Researcher: The target is a DUF1499 domain-containing protein from a Nitrospirales bacterium, possibly just one domain of it. The site is a mostly helical patch with adjoining loops, and the binder is a 68-residue minibinder.

The target sequence is MKAKTSFHDALPPCPDRPNCVSSQATDSSHFIEPIQFPGSPADAWAVLKFALQSLPRTRVIEESGWYLRAEVKSRVFGFIDDVEFLLDVQKGVIHVRSASRIGYGDLGVNRNRIEHVRKMFR

The starting binder sequence is QRLRLSPRQQRRFERMVRRFRRHFPRSLSSDALSRILRILRRFLRRTDSSVDDADLDALIQQAERLLR

How do the two meet?

Modeller: Binder Met16, Phe20, Ile36, Ile39 and Leu40, from the first two helices, gather around target Phe50. Nearby, binder Ser29 hydrogen-bonds to target Asp43, and binder Arg35 and Arg38 to the backbone of target Phe121 and Arg122. All structures and changes in binding here are computed, not measured. Each candidate is compared with the template, meaning the best design so far.

Researcher: What does p.Asp31Arg do? Binder Asp31, in helix 2, has no lasting contact with the target.

Modeller: Predicted affinity is lower, so the template stays. The arginine reaches target Pro38, and binder Arg35 gains contact with target Val47. Those additions don't explain the loss, though reversing a charge in an arginine-rich binder may carry a cost.

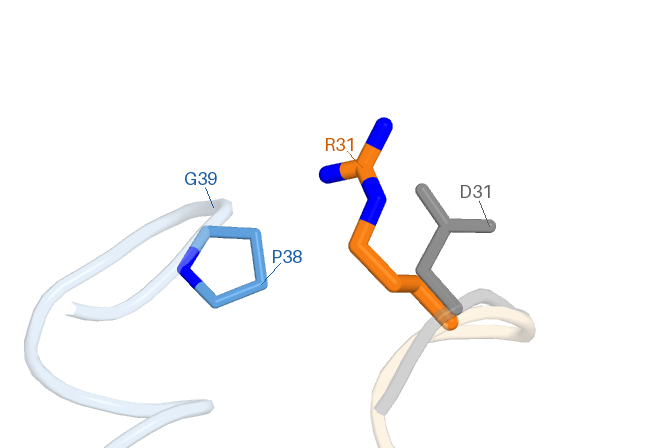
The p.Asp31Arg edit near target Pro38 and Gly39, with the old side chain gray, the new one orange and target residues blue. In every panel, a dashed line is a polar contact in that particular model; the text goes by what most predictions agree on, which may be fewer bonds.

Researcher: And p.Met16Phe? In helix 1, the methionine lies against target Phe50 and Ser54.

Modeller: This candidate is predicted to bind better and becomes the template. Phe16 keeps both contacts and adds target Gln53, to which its backbone also hydrogen-bonds. Elsewhere, binder Arg19 meets target Gln53, binder Arg35 meets target Val47, and the backbone of binder His23 bonds to target Lys49. A broad, rigid ring probably covers this surface more fully than a flexible methionine.

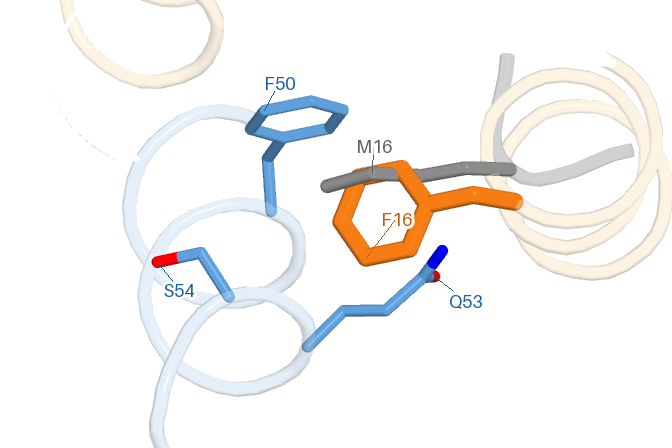
The p.Met16Phe edit with target Phe50, Gln53 and Ser54.

Researcher: Binder Ala32, in helix 2, rests against target Asp43. How does p.Ala32Val fare?

Modeller: It is computed to be strongly unfavorable and is dropped. No reliable bound arrangement emerges, so there are no new contacts to read. The helix likely passes too close to the target here for a branched side chain.

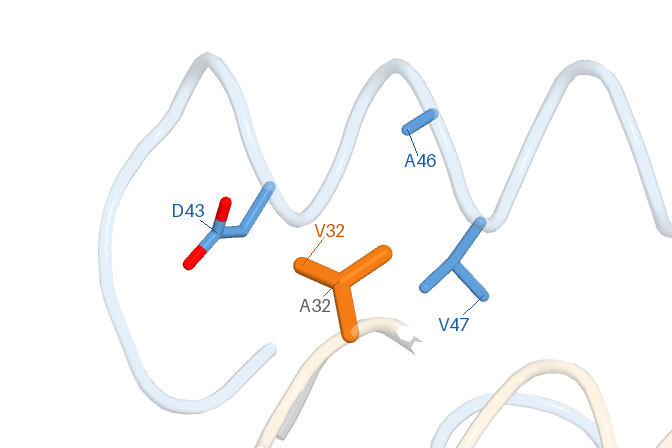
The p.Ala32Val edit with target Asp43, Ala46 and Val47.

Researcher: What about p.His23Gln, in helix 1, where the histidine's backbone bonds to target Lys49?

Modeller: The candidate is predicted to bind worse, and His23 stays. Glutamine hydrogen-bonds to target Lys49 and Gln53, but Gln53 loses its bond to binder Phe16 and its contact with binder Arg19. The new bonds seem to come at the expense of more useful interactions.

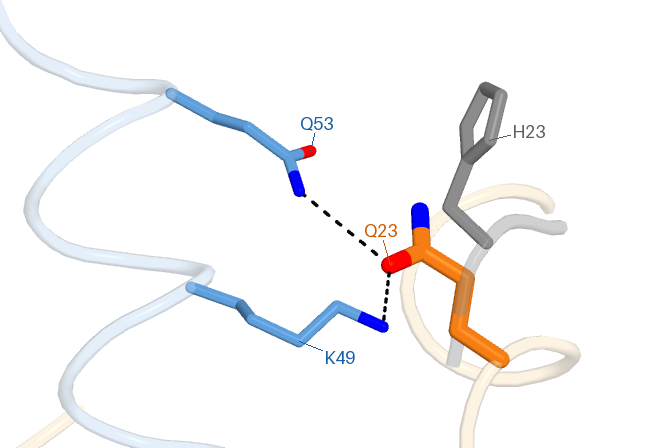
The p.His23Gln edit with target Lys49 and Gln53.

Researcher: Binder Leu40, in helix 2, touches target Phe50. What happens with p.Leu40Met?

Modeller: Predicted affinity is much lower, so leucine remains. Methionine still touches Phe50, but binder Arg46 loses a hydrogen bond the template makes to the backbone of target Ser54. Leucine's shape may hold this end of the helix in place better, although the contacts only partly account for so large a drop.

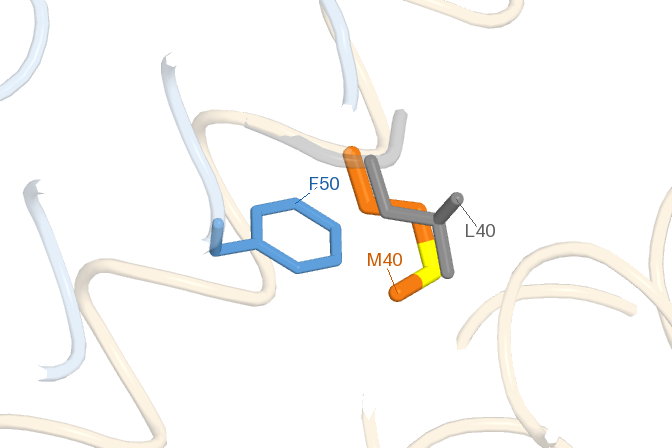
The p.Leu40Met edit beside target Phe50.

Researcher: How about p.Ile36Phe? This helix 2 isoleucine nestles against target Ala46, Val47 and Phe50.

Modeller: The edit is computed to be very unfavorable and is not kept. The candidate cannot be placed on the target with any certainty. Position 36 sits in the middle of the interface, where a ring probably needs more room than is available.

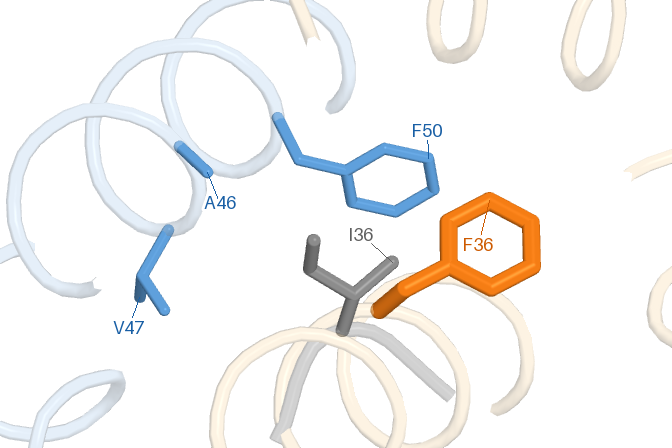
The p.Ile36Phe variant laid onto the earlier design's pose, with target Ala46, Val47 and Phe50.

Researcher: In helix 1, binder Phe20 contacts target Lys49 and Phe50. What comes of p.Phe20Ile?

Modeller: The candidate is predicted to bind far worse, leaving the template as it is. Its position on the target is uncertain. Being hydrophobic is apparently not enough here: isoleucine lacks the reach and flat face with which the ring can span both target residues.

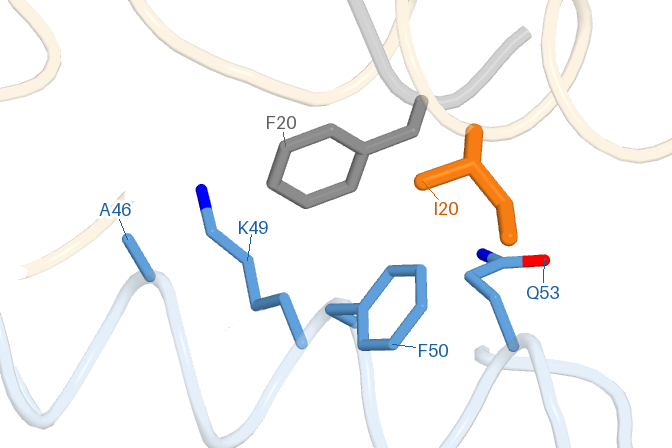
The p.Phe20Ile edit with target Ala46, Lys49, Phe50 and Gln53.

Researcher: And p.Ile39Val? The isoleucine, in helix 2, meets target Phe50, Ala51 and Met120.

Modeller: Predicted affinity is far lower, so Ile39 is retained. No trustworthy complex is modelled. Valine is only one carbon smaller, but that carbon may be what fills the space between Phe50 and Met120 on the target.

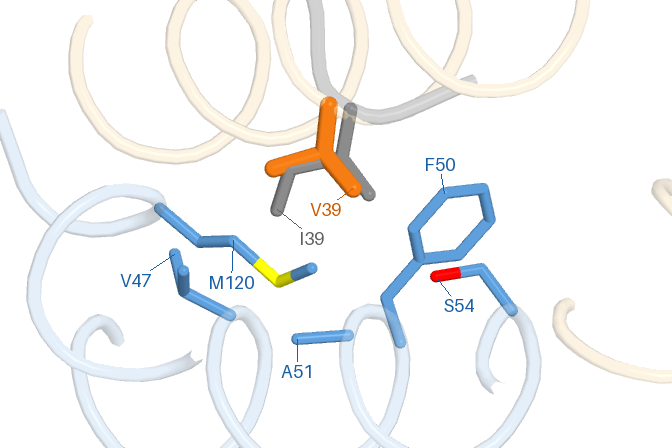
The p.Ile39Val edit with target Val47, Phe50, Ala51, Ser54 and Met120.

Researcher: Binder Phe24, in the loop between the first two helices, lies against target Ala46 and Lys49. What does p.Phe24Asn do?

Modeller: Predicted affinity is higher, and the new template carries Asn24 along with Phe16. Asparagine stays against target Lys49 and adds a hydrogen bond to it, while both position 24 and binder Ile36 lose contact with target Ala46. At this edge, an amide that can accept a bond from lysine probably suits the target better than a nonpolar ring.

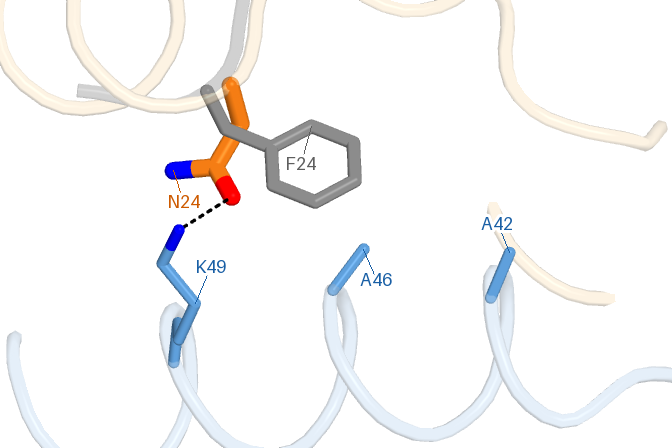
The p.Phe24Asn edit with target Ala42, Ala46 and Lys49.

Researcher: How does p.Asp31Arg behave on this template? Binder Asp31 still has no stable partner on the target.

Modeller: Here the candidate is predicted to bind much worse, and it is set aside. Arg31 finds no stable partner either, while binder Arg35 gains contact with target Met120. Again the contacts offer no explanation. Aspartate may help the binder itself, since a negative charge tends to stabilize the start of a helix and could offset nearby Arg35.

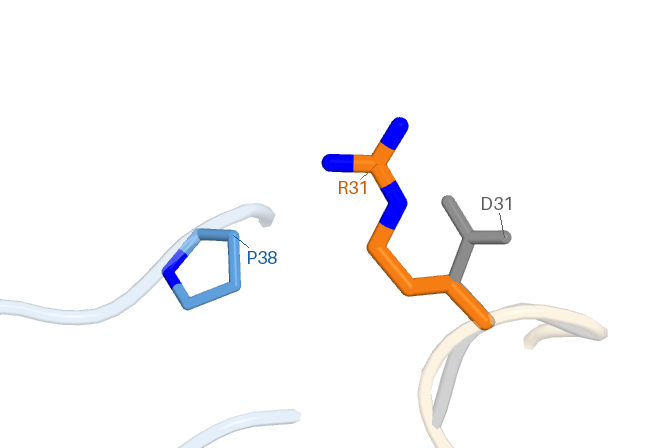
The p.Asp31Arg edit near target Pro38.

Researcher: Binder Arg38, in helix 2, hydrogen-bonds to the backbone of target Arg122. What is the effect of p.Arg38Pro?

Modeller: It is computed to be highly unfavorable, so arginine stays. Proline makes no lasting target contact, and the binder shifts on the site. Proline cannot donate that hydrogen bond and also tends to disrupt a helix, so either effect could be responsible.

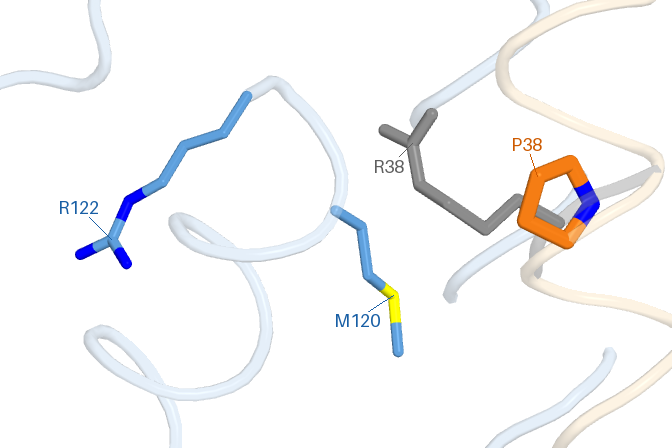
The p.Arg38Pro edit with target Met120 and Arg122.

Researcher: Binder Ile36 now touches just target Val47 and Phe50. What does p.Ile36Phe give in this setting?

Modeller: Predicted affinity is far lower, and the edit is discarded. As before, no dependable binding arrangement appears. Losing the contact with target Ala46 does not seem to have opened room for a ring.

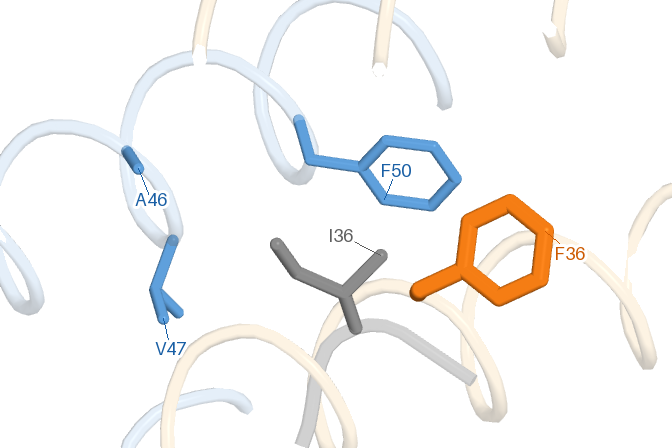
The p.Ile36Phe variant superposed on the earlier design's pose, beside target Ala46, Val47 and Phe50.

Researcher: What about p.Phe43Tyr? Binder Phe43, in helix 2, sits against target Ser54.

Modeller: The edit is computed to be favorable and joins Phe16 and Asn24 in the template. Tyrosine keeps the Ser54 contact with no new hydrogen bond, so the contacts don't show the cause. Its hydroxyl may simply suit a polar, partly exposed edge while the ring preserves the fit.

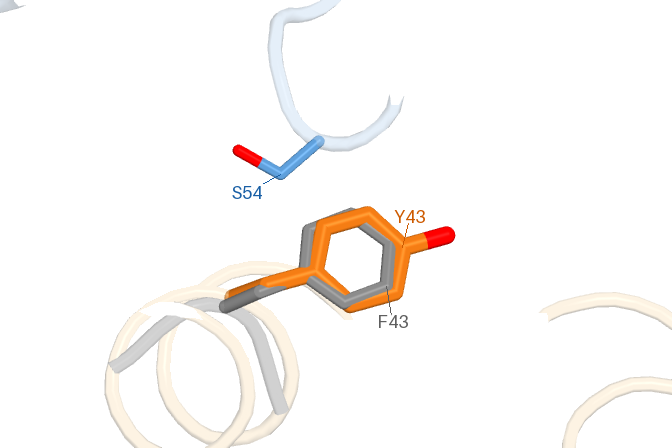
The p.Phe43Tyr edit beside target Ser54.

Researcher: With Tyr43 in place, binder Ile36 still contacts target Val47 and Phe50. How does p.Ile36Phe fare?

Modeller: This candidate is predicted to bind far worse, so isoleucine remains. Its placement is again unreliable. The same result on different templates suggests a size limit that belongs to the position itself.

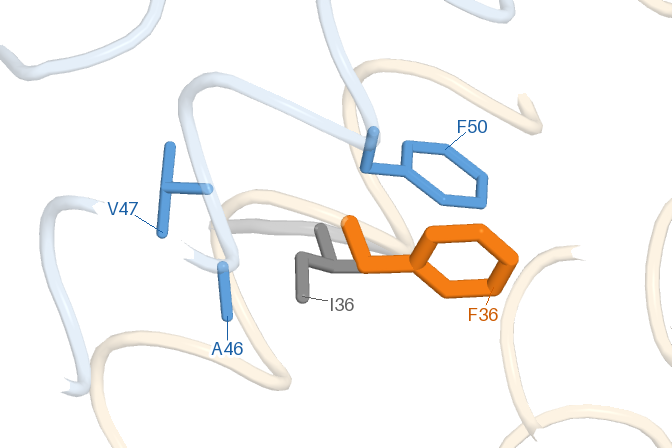
The p.Ile36Phe variant overlaid on the earlier design's pose, with target Ala46, Val47 and Phe50.

Researcher: Binder Val17, in helix 1, makes no consistent target contact. What does p.Val17Leu do?

Modeller: Predicted affinity is essentially unchanged, and the template keeps valine. Leucine only grazes target Phe50, probably too lightly to matter.

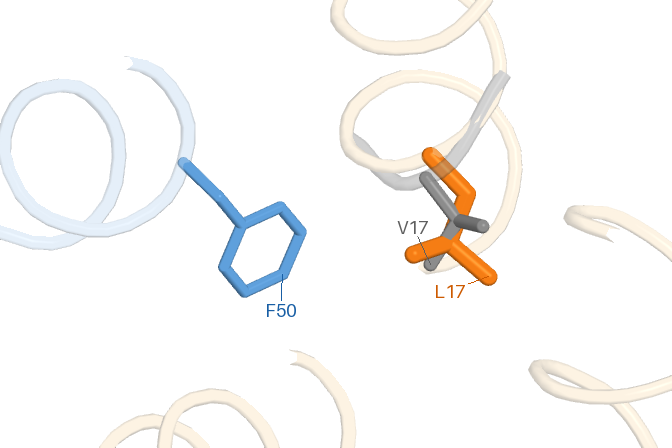
The p.Val17Leu edit near target Phe50.

Researcher: And p.Phe20Pro? In this template, the helix 1 ring lies against target Ala46, Lys49 and Phe50.

Modeller: Predicted affinity is much lower, so Phe20 stays. Proline holds no target contact, and binder Asn24 loses both its bond and its packing with target Lys49. Binder Leu67 now meets target Phe50, which suggests a rearranged interface. Like isoleucine, proline presumably cannot replace the ring's surface, and it may also distort the helix.

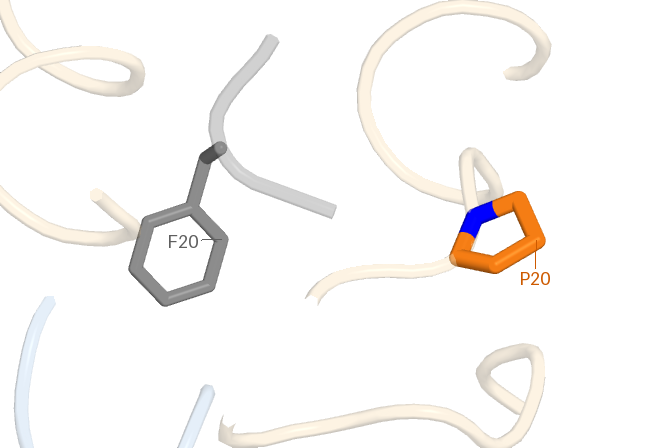
The p.Phe20Pro edit with the old binder laid onto the new pose, where no target residue is close enough to be drawn.

Researcher: Which design is best overall?

Modeller: The one carrying p.Met16Phe, p.Phe24Asn and p.Phe43Tyr. It is predicted to bind far better than the start, and its interface is modelled with confidence.

Its sequence is QRLRLSPRQQRRFERFVRRFRRHNPRSLSSDALSRILRILRRYLRRTDSSVDDADLDALIQQAERLLR

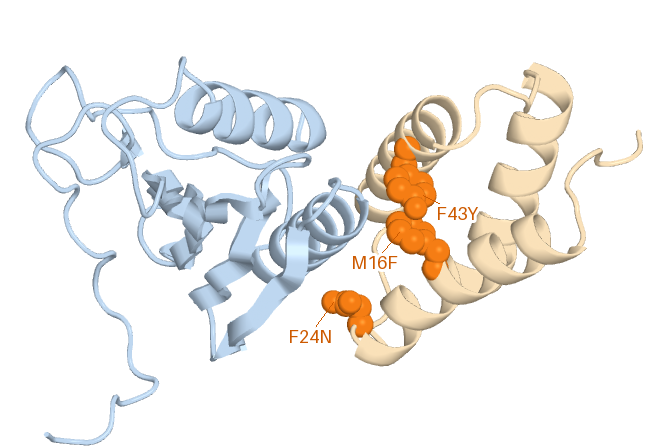
The whole final complex, with the target pale blue, the binder pale orange and the side chains that differ from the start as orange spheres.

Researcher: So what does this target want from a binder?

Modeller: The predictions favor a closely fitted hydrophobic cluster around target Phe50: aromatic rings at binder positions 16 and 20, isoleucines at 36 and 39, and leucine at 40. Binder position 32 does better with small alanine against target Asp43.

At the edges, they favor side chains with polar groups: binder Asn24 bonding to target Lys49, and binder Tyr43 beside target Ser54. The modelled interface also includes hydrogen bonds from binder Ser29 to target Asp43, and from binder Arg35, Arg38 and Arg46 to the target backbone, though of these only position 38 is probed by an edit.

In the binder, the predictions argue against extra bulk at 32 or 36, smaller side chains at 20 or 39, methionine at 40, proline in the contacting helices, and arginine in place of Asp31. They also disfavor glutamine at 23, whose new hydrogen bonds come with the loss of existing contacts to target Gln53.